Side-chain preferences of a nanobody against an ABM domain-containing protein

The target was an ABM domain-containing protein from Acetobacteraceae, possibly a single domain of it. The site lay mainly on a helical surface and an adjoining strand, where hydrophobic side chains mixed with charged ones.

Target sequence: MAGELTVIAEFETTPATYEKFLEACAYDSERSVADESGCHSFTVLSPETEADTVILVEVYTDRAAFEEHLKTPHFGVFAKAVKDLEIKERSVRFLKKRAP

Starting nanobody (VHH): EVQLVESGGGVVQPGGSLRLSCAASGFTNIIPVMYWYRQAAGIERELIASIRFTGFTIYVDSVKGRFTISRDNSENTMYLQMNSLRAEDTGLYYCTAYVSYFRGDVLVSLEEYWGQGTLVTVSS

Predicted complex (target, then binder):
């Protein structure tokens, strides 16, 4: 699909917060795909060789759909988890799809 | 009392600058995203910029490169630095937020808040 927006977000945890943060990410992923018609996929990843790191790859219809995601209850739950667990957001990148 | 209060609007010549502030008071929980909207006469409000609690920003194309949104979480205040102002930037500028309320770790409500707006007039 032309015009889709991909968001790649990378987070740093500690060994103590890693599993709880994965749970928060999984919840956000499940709710986003289930409840947002503009969220096409939401994948939670861990690097094979880098500890204490979580990467989210999210695909939306467009920028407006991503903005609607930010207004959802499940994003609010995720944001609270980030704050409570003191998770560091390393980067967020917005990418245009150029090929499948 | 929970409220958003804008300030910093005024009259400025084309090419000038203004800095708007939005003070959020009475909020006890995280504000995930804050927004600036503007409304020109006879037009519906339009989103112009947003900023996440982490500091990441989104701008509409018409203001990108001229406007800078920022946020001070310790003061619970958002700012909009507007440079290279043009006549088409004239309008009423609103601060908004969607706020999640928790009881422990359980989300109990999601509320939308708007300020009263601050007027920006760009005229020669």
């Amino acid at each position: 699909m032309a015009g889709e927006l991909t968001v790649i977000a990378e987070f740093e945890t500690t060994p103590a917060t890693y599993e709880k943060f994965l749970e928060a990410c999984a919840y956000d992923s499940e709710r986003s795909v289930a409840d947002e018609s503009g969220c096409h996929s939401f994948t939670v990843l861990s690097p094979e060789t880098e500890a204490d790191t979580v990467i989210l790859v999210e695909v939306y219809t467009d920028r407006a759909a991503f903005e609607e995601h930010l207004k959802t209850p499940h994003f609010g739950v995720f944001a609270k988890a980030v704050k409570d667990l003191e998770i560091k957001e390393r980067s967020v990148r917005f990418l245009k799809k150029r090929a499948p | 009392e929970v409220q958003l209060v804008e300030s910093g609007g005024g009259v400025v010549q084309p090419g000038g600058s203004l800095r708007l502030s939005c003070a959020a008071s009475g909020f006890t929980n995280i504000i995930p995203v804050m927004y600036w909207y503007r409304q020109a006469a006879g037009i519906e409000r339009e989103l112009i910029a947003s900023i996440r609690f982490t500091g990441f920003t989104i701008y509409v194309d018409s203001v990108k490169g001229r406007f800078t949104i920022s946020r001070d979480n310790s003061e619970n205040t958002m700012y909009l630095q507007m440079n290279s102002l043009r006549a088409e930037d004239t309008g009423l500028y609103y601060c908004t937020a969607y706020v999640s309320y928790f009881r422990g770790d359980v989300l109990v409500s999601l509320e939308e808040y708007w300020g009263q707006g601050t007027l920006v007039t760009v005229s020669s």

Residues are numbered sequentially along each chain, not by an antibody scheme. The helical part of the site spanned target R63 to D84, and the strand carried E89, V92 and F94. All structures and binding outcomes were computed, and none was tested experimentally. Each round edited the best design so far, called the parent.

1. Following I58→R in CDR2, the binder was predicted to bind far more weakly. The isoleucine had rested against target R63 and F66, whereas the variant could not be placed reliably. A long, positive side chain may have been unwelcome beside target R63. The starting design remained the parent.

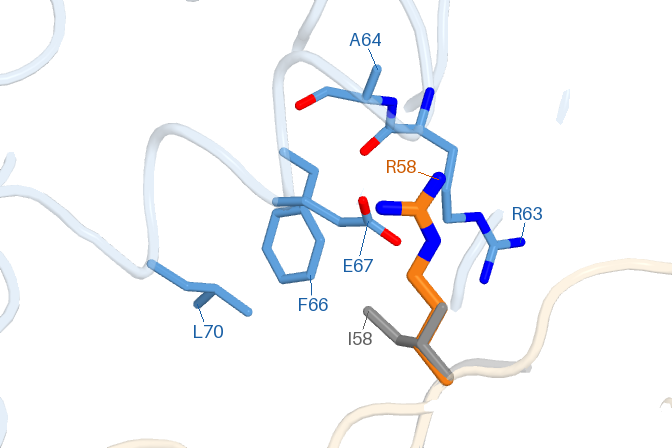
I58→R laid onto the parent's pose near target R63, F66 and E67, with the old side chain gray, the new one orange and target residues blue. In every panel, a dashed line is a polar contact in that particular model; the text follows the consensus of the predictions, so the two can differ.

2. All told, the P32→N variant was predicted to bind far more strongly. In CDR1, proline had leaned on target F75 and A79. Asparagine kept the F75 contact and hydrogen-bonded to the backbone of target L70 and T72, a likely source of the gain, since proline cannot donate such bonds. Binder Y35 also gained a hydrogen bond to target E67. This variant became the parent.

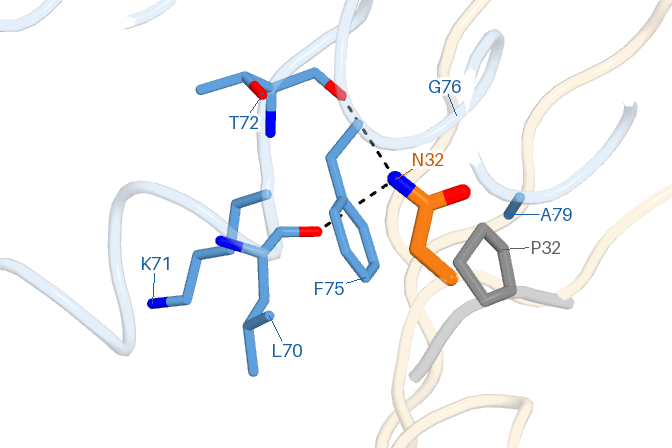
P32→N with target L70, T72, F75 and A79.

3. In the L110→R variant, predicted recognition of the target was much poorer. The CDR3 leucine had covered target T72 and P73. Arginine still met P73 and bonded to the backbone of target K71, but binder N32 lost its bond to T72, apparently a poor exchange. The edit was dropped.

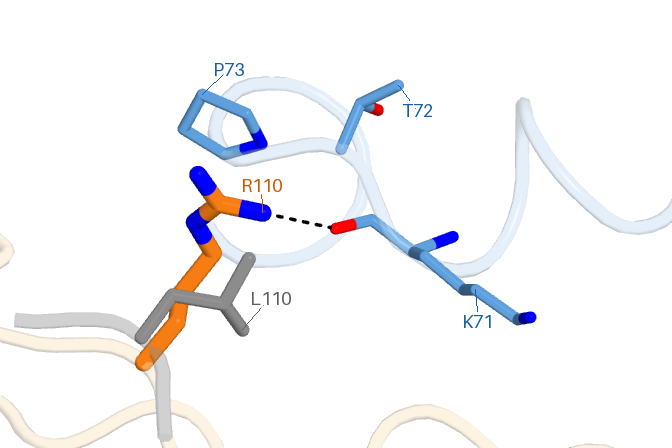
L110→R with target K71, T72 and P73.

4. Computationally, the binder carrying N29→R and N32→Y in CDR1 compared very unfavorably with the parent, which was retained. Binder N29 had only grazed target K83, while N32 had bonded to the target backbone. No dependable pose emerged. The bulky tyrosine was the likelier cause, although the edits were not separated.

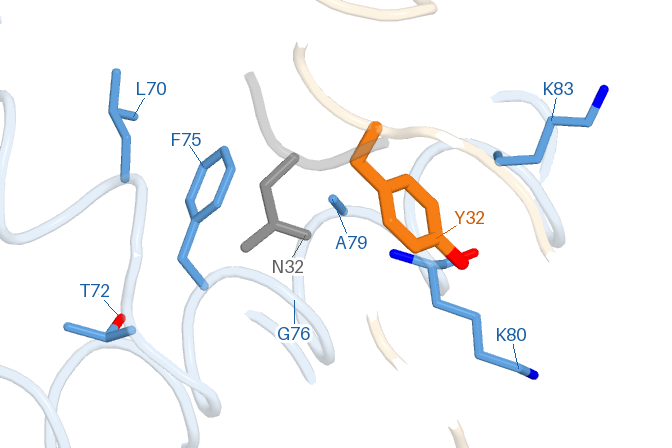
N32→Y with target L70, T72 and F75.

5. N32→V in CDR1 with G104→Q in CDR3 gave a large predicted impairment. Valine touched target F75 and A79, but its side chain could not replace asparagine's hydrogen bonds. Glycine had brushed target K80, and glutamine made no lasting contact. The lost bonds plausibly mattered most, though neither edit was isolated. Both were discarded.

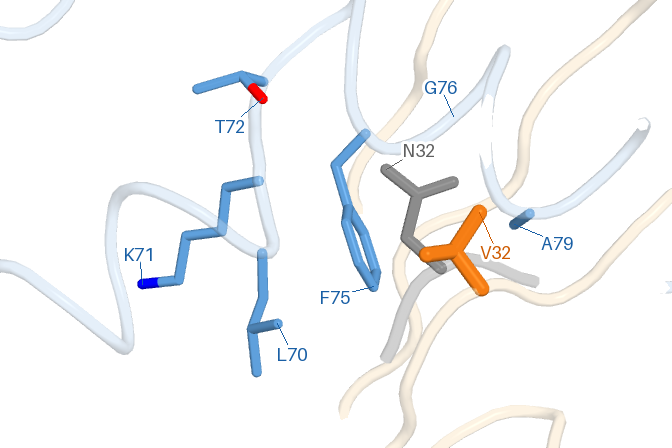
N32→V with target L70, T72, F75 and A79.

6. Following F53→P in CDR2, modelled binding was far weaker, and the parent stood. The ring had sat against target F75, F78, A79 and V82, and the variant found no convincing placement. Proline probably left this hydrophobic patch uncovered and may also have distorted the loop.

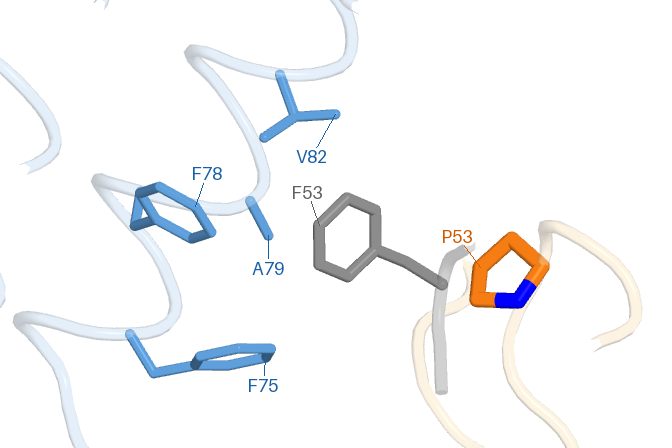
F53→P with target F75, F78, A79 and V82.

7. Overall, the Y35→K variant was expected to bind much more weakly. The CDR1 tyrosine had hydrogen-bonded to target E67 and lain against K71. Lysine formed a salt bridge with E67 but brought its charge close to K71, so repulsion and lost packing may have outweighed the new pairing. Tyrosine was kept.

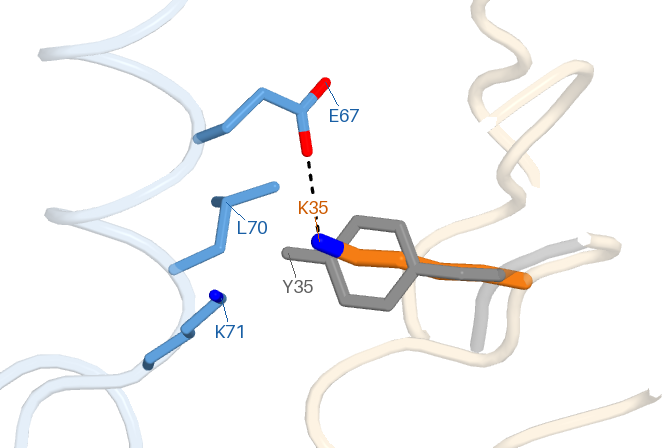
Y35→K with target E67, L70 and K71.

8. In the S100→Q variant, computed recognition was far poorer, and the edit was rejected. The CDR3 serine had only just reached target G76, yet the variant had no reliable pose. That slight contact explained little, though there may have been no room for a larger residue.

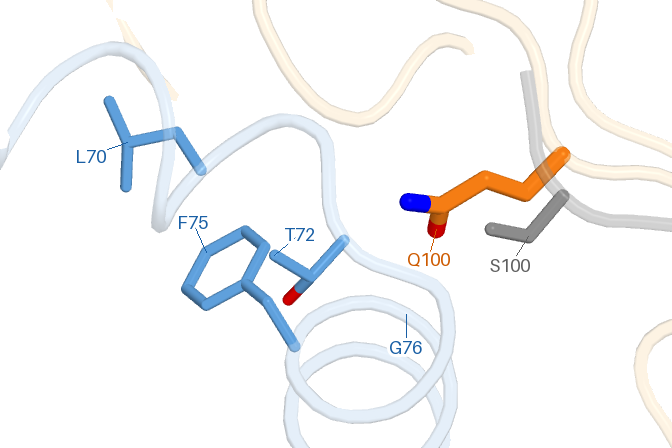
S100→Q with target T72, F75 and G76.

9. Computationally, the binder carrying I58→S bound comparably to the parent, which stayed in place. Isoleucine had contacted target R63, F66 and F94, while serine retained only F94. Hydrophobic bulk therefore seemed dispensable at this CDR2 position.

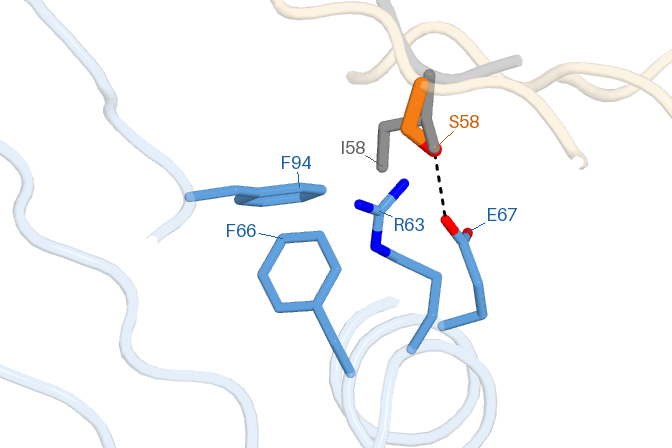
I58→S with target R63, F66 and F94.

10. I30→V in CDR1 with S100→D in CDR3 brought a severe predicted impairment. Binder I30 had lain along target A79, K80 and K83, and S100 had skimmed G76. The variant's placement was uncertain. Reduced packing, a carboxylate in a confined space, or both could have been responsible. Neither edit was kept.

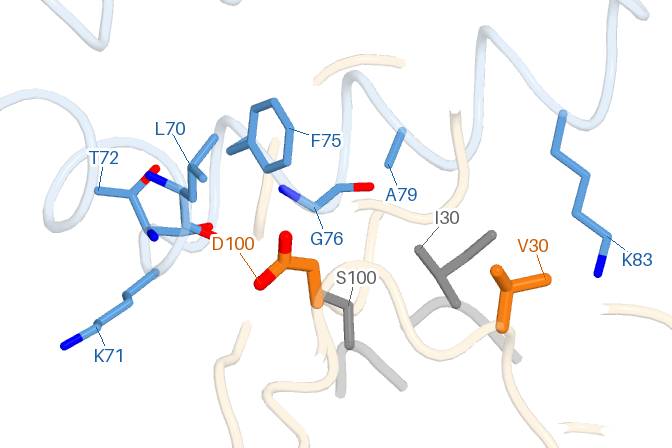
I30→V and S100→D laid onto the parent's pose near target G76, A79 and K83.

11. Following F102→L in CDR3, the binder was predicted to bind far more weakly. Phenylalanine had spanned target G76, V77 and K80, and with leucine no trustworthy complex was obtained. Hydrophobicity alone seemed a poor substitute for the broad, flat ring. The parent was unchanged.

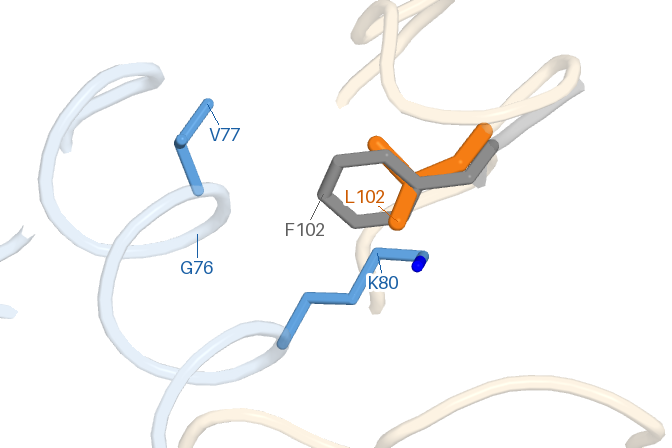
F102→L with target G76, V77 and K80.

12. All told, the variant with N29→D in CDR1 and I58→T in CDR2 was predicted to bind more strongly. Aspartate made no persistent contact where asparagine had grazed target K83. Threonine gave up target R63 and F66, kept F94 and hydrogen-bonded to E67. That bond may have helped, as may a negative charge near the target's lysines, but credit could not be divided. Both edits entered the parent.

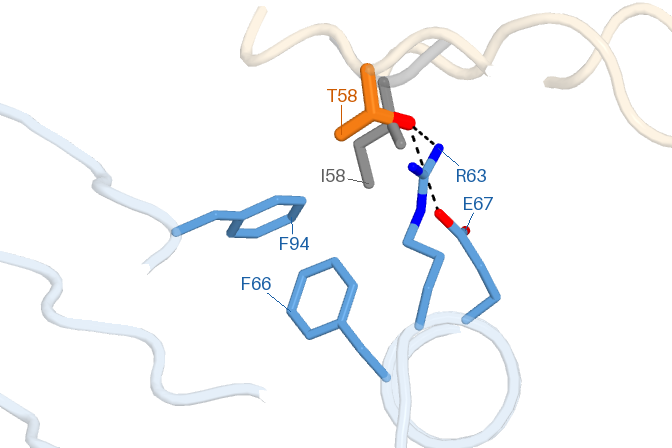
I58→T with target R63, F66, E67 and F94.

13. In the F102→T variant, modelled recognition was much poorer. Threonine reached target K80 but not G76 or V77, and binder N32 lost its bond to target T72. A new hydrogen bond from binder S50 to target E67 evidently did not compensate. This again suggested a need for the ring, which was retained.

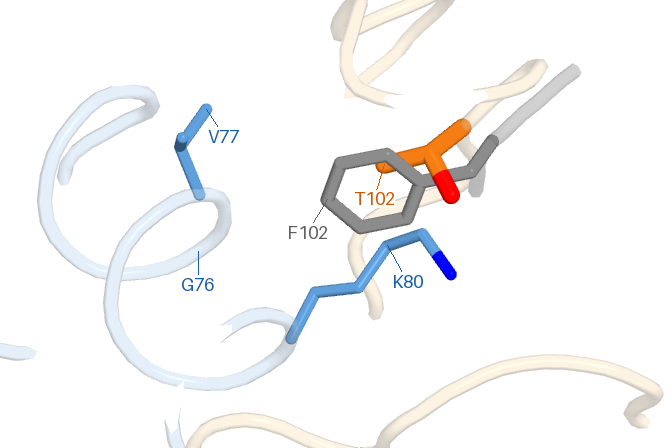
F102→T with target G76, V77 and K80.

14. Computationally, the binder carrying I30→E fared far worse than the parent and was set aside. Despite the nearby lysines, glutamate held none of isoleucine's contacts with target A79, K80 and K83, and binder N32 lost its bond to target T72. These lysines seemed to serve as a packing surface, probably through their hydrocarbon stems.

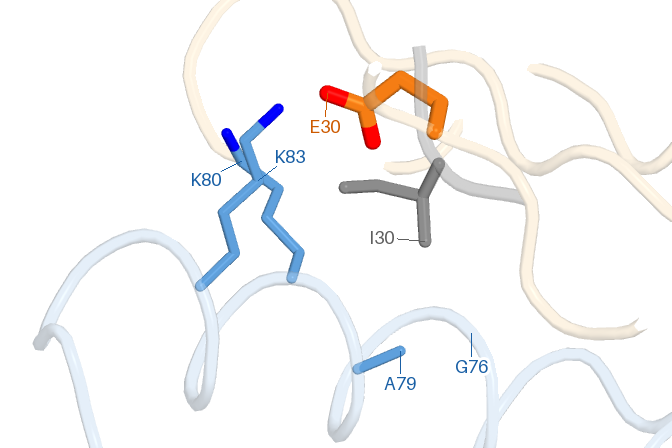
I30→E with target A79, K80 and K83.

15. I30→L gave a predicted improvement and passed into the parent. Leucine met the same target residues, A79, K80 and K83, while binder F102 lost contact with target G76. The contacts did not explain the gain, although leucine's different branching may have fitted the helix better.

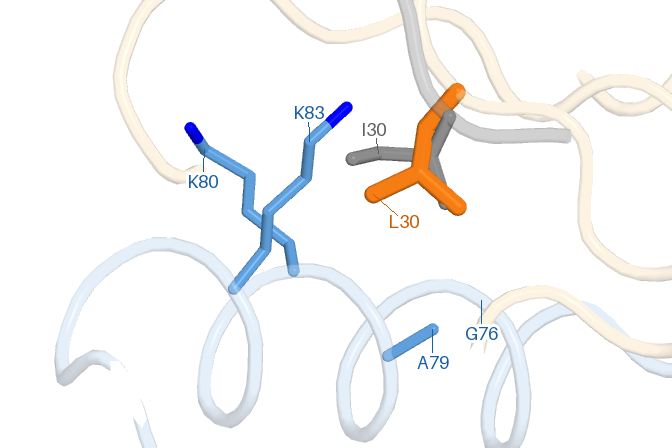
I30→L with target A79, K80 and K83.

16. Following F56→S in CDR2, the binder was expected to bind about as strongly as before. Packing against target V92 and F94 gave way to a hydrogen bond with E89. Binder R52 meanwhile lost its salt bridge to E89 and settled against target F66. These changes appeared to cancel, and the edit was not carried forward.

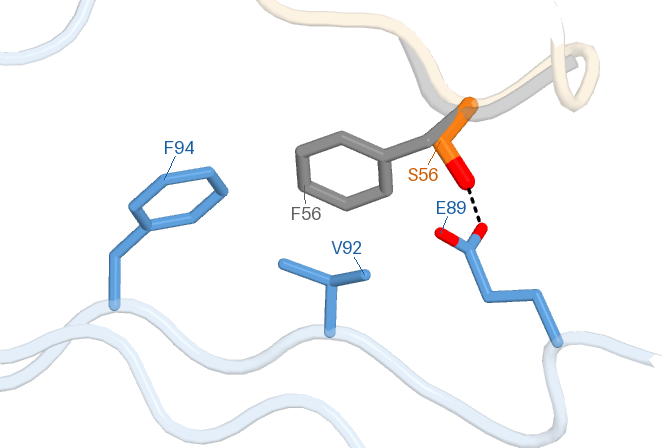
F56→S with target E89, V92 and F94.

17. Overall, the variant with F102→I and G104→S in CDR3 was predicted to bind far more weakly, and it was discarded. Binder F102 had covered target V77 and K80, which G104 only brushed. No credible pose was found. Loss of the ring would agree with rounds 11 and 13, but replacing the flexible glycine could also have contributed.

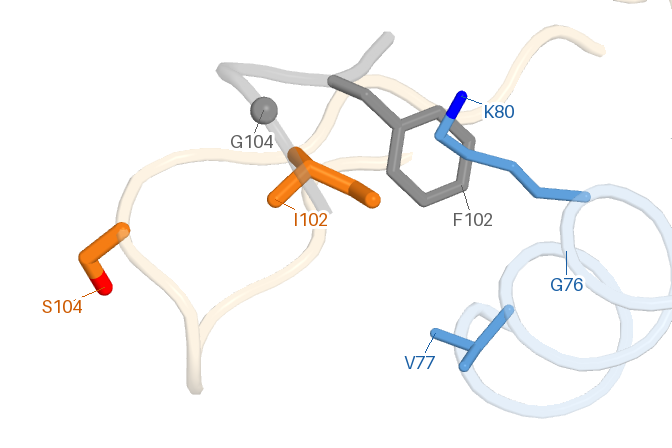
F102→I and G104→S with target G76, V77 and K80.

The best design was that of round 15, carrying N29→D, I30→L, P32→N and I58→T. It ranked far above the start in predicted binding, and its interface was modelled with confidence.

Final sequence: EVQLVESGGGVVQPGGSLRLSCAASGFTDLINVMYWYRQAAGIERELIASIRFTGFTTYVDSVKGRFTISRDNSENTMYLQMNSLRAEDTGLYYCTAYVSYFRGDVLVSLEEYWGQGTLVTVSS

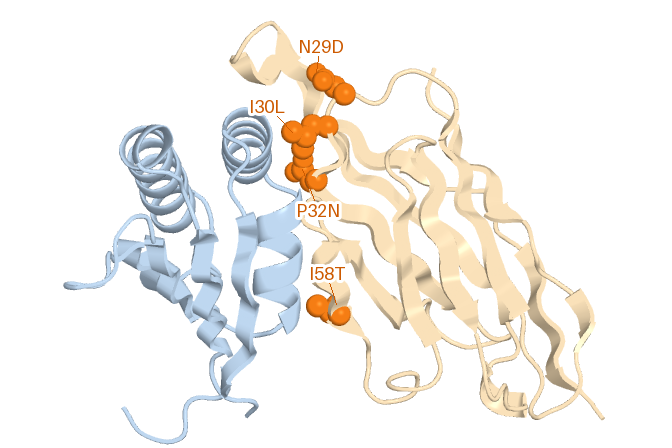
The final complex, with the target pale blue, the binder pale orange and the side chains that differ from the start as orange spheres.

Against this target, the predictions favored hydrophobic cover of the helical surface together with well-placed hydrogen bonds. In CDR1, they favored leucine at 30 against target A79, K80 and K83, asparagine at 32 for the backbone of target L70 and T72, and tyrosine at 35 beside target E67 and K71. Phenylalanine was preferred at binder 53, over target F75, A79 and V82, and at binder 102, over target V77 and K80.

The side facing the strand was more tolerant. Binder 56 accepted serine, and 58 accepted serine or threonine, although the threonine's bond to target E67 was absent from the final model. The predictions disfavored positive charge at binder 35, 58 and 110, glutamate at 30, and loss of the rings at 53 and 102. Every variant that enlarged binder S100 or replaced N32 or G104 also ranked poorly, though among these only S100→Q was tested alone.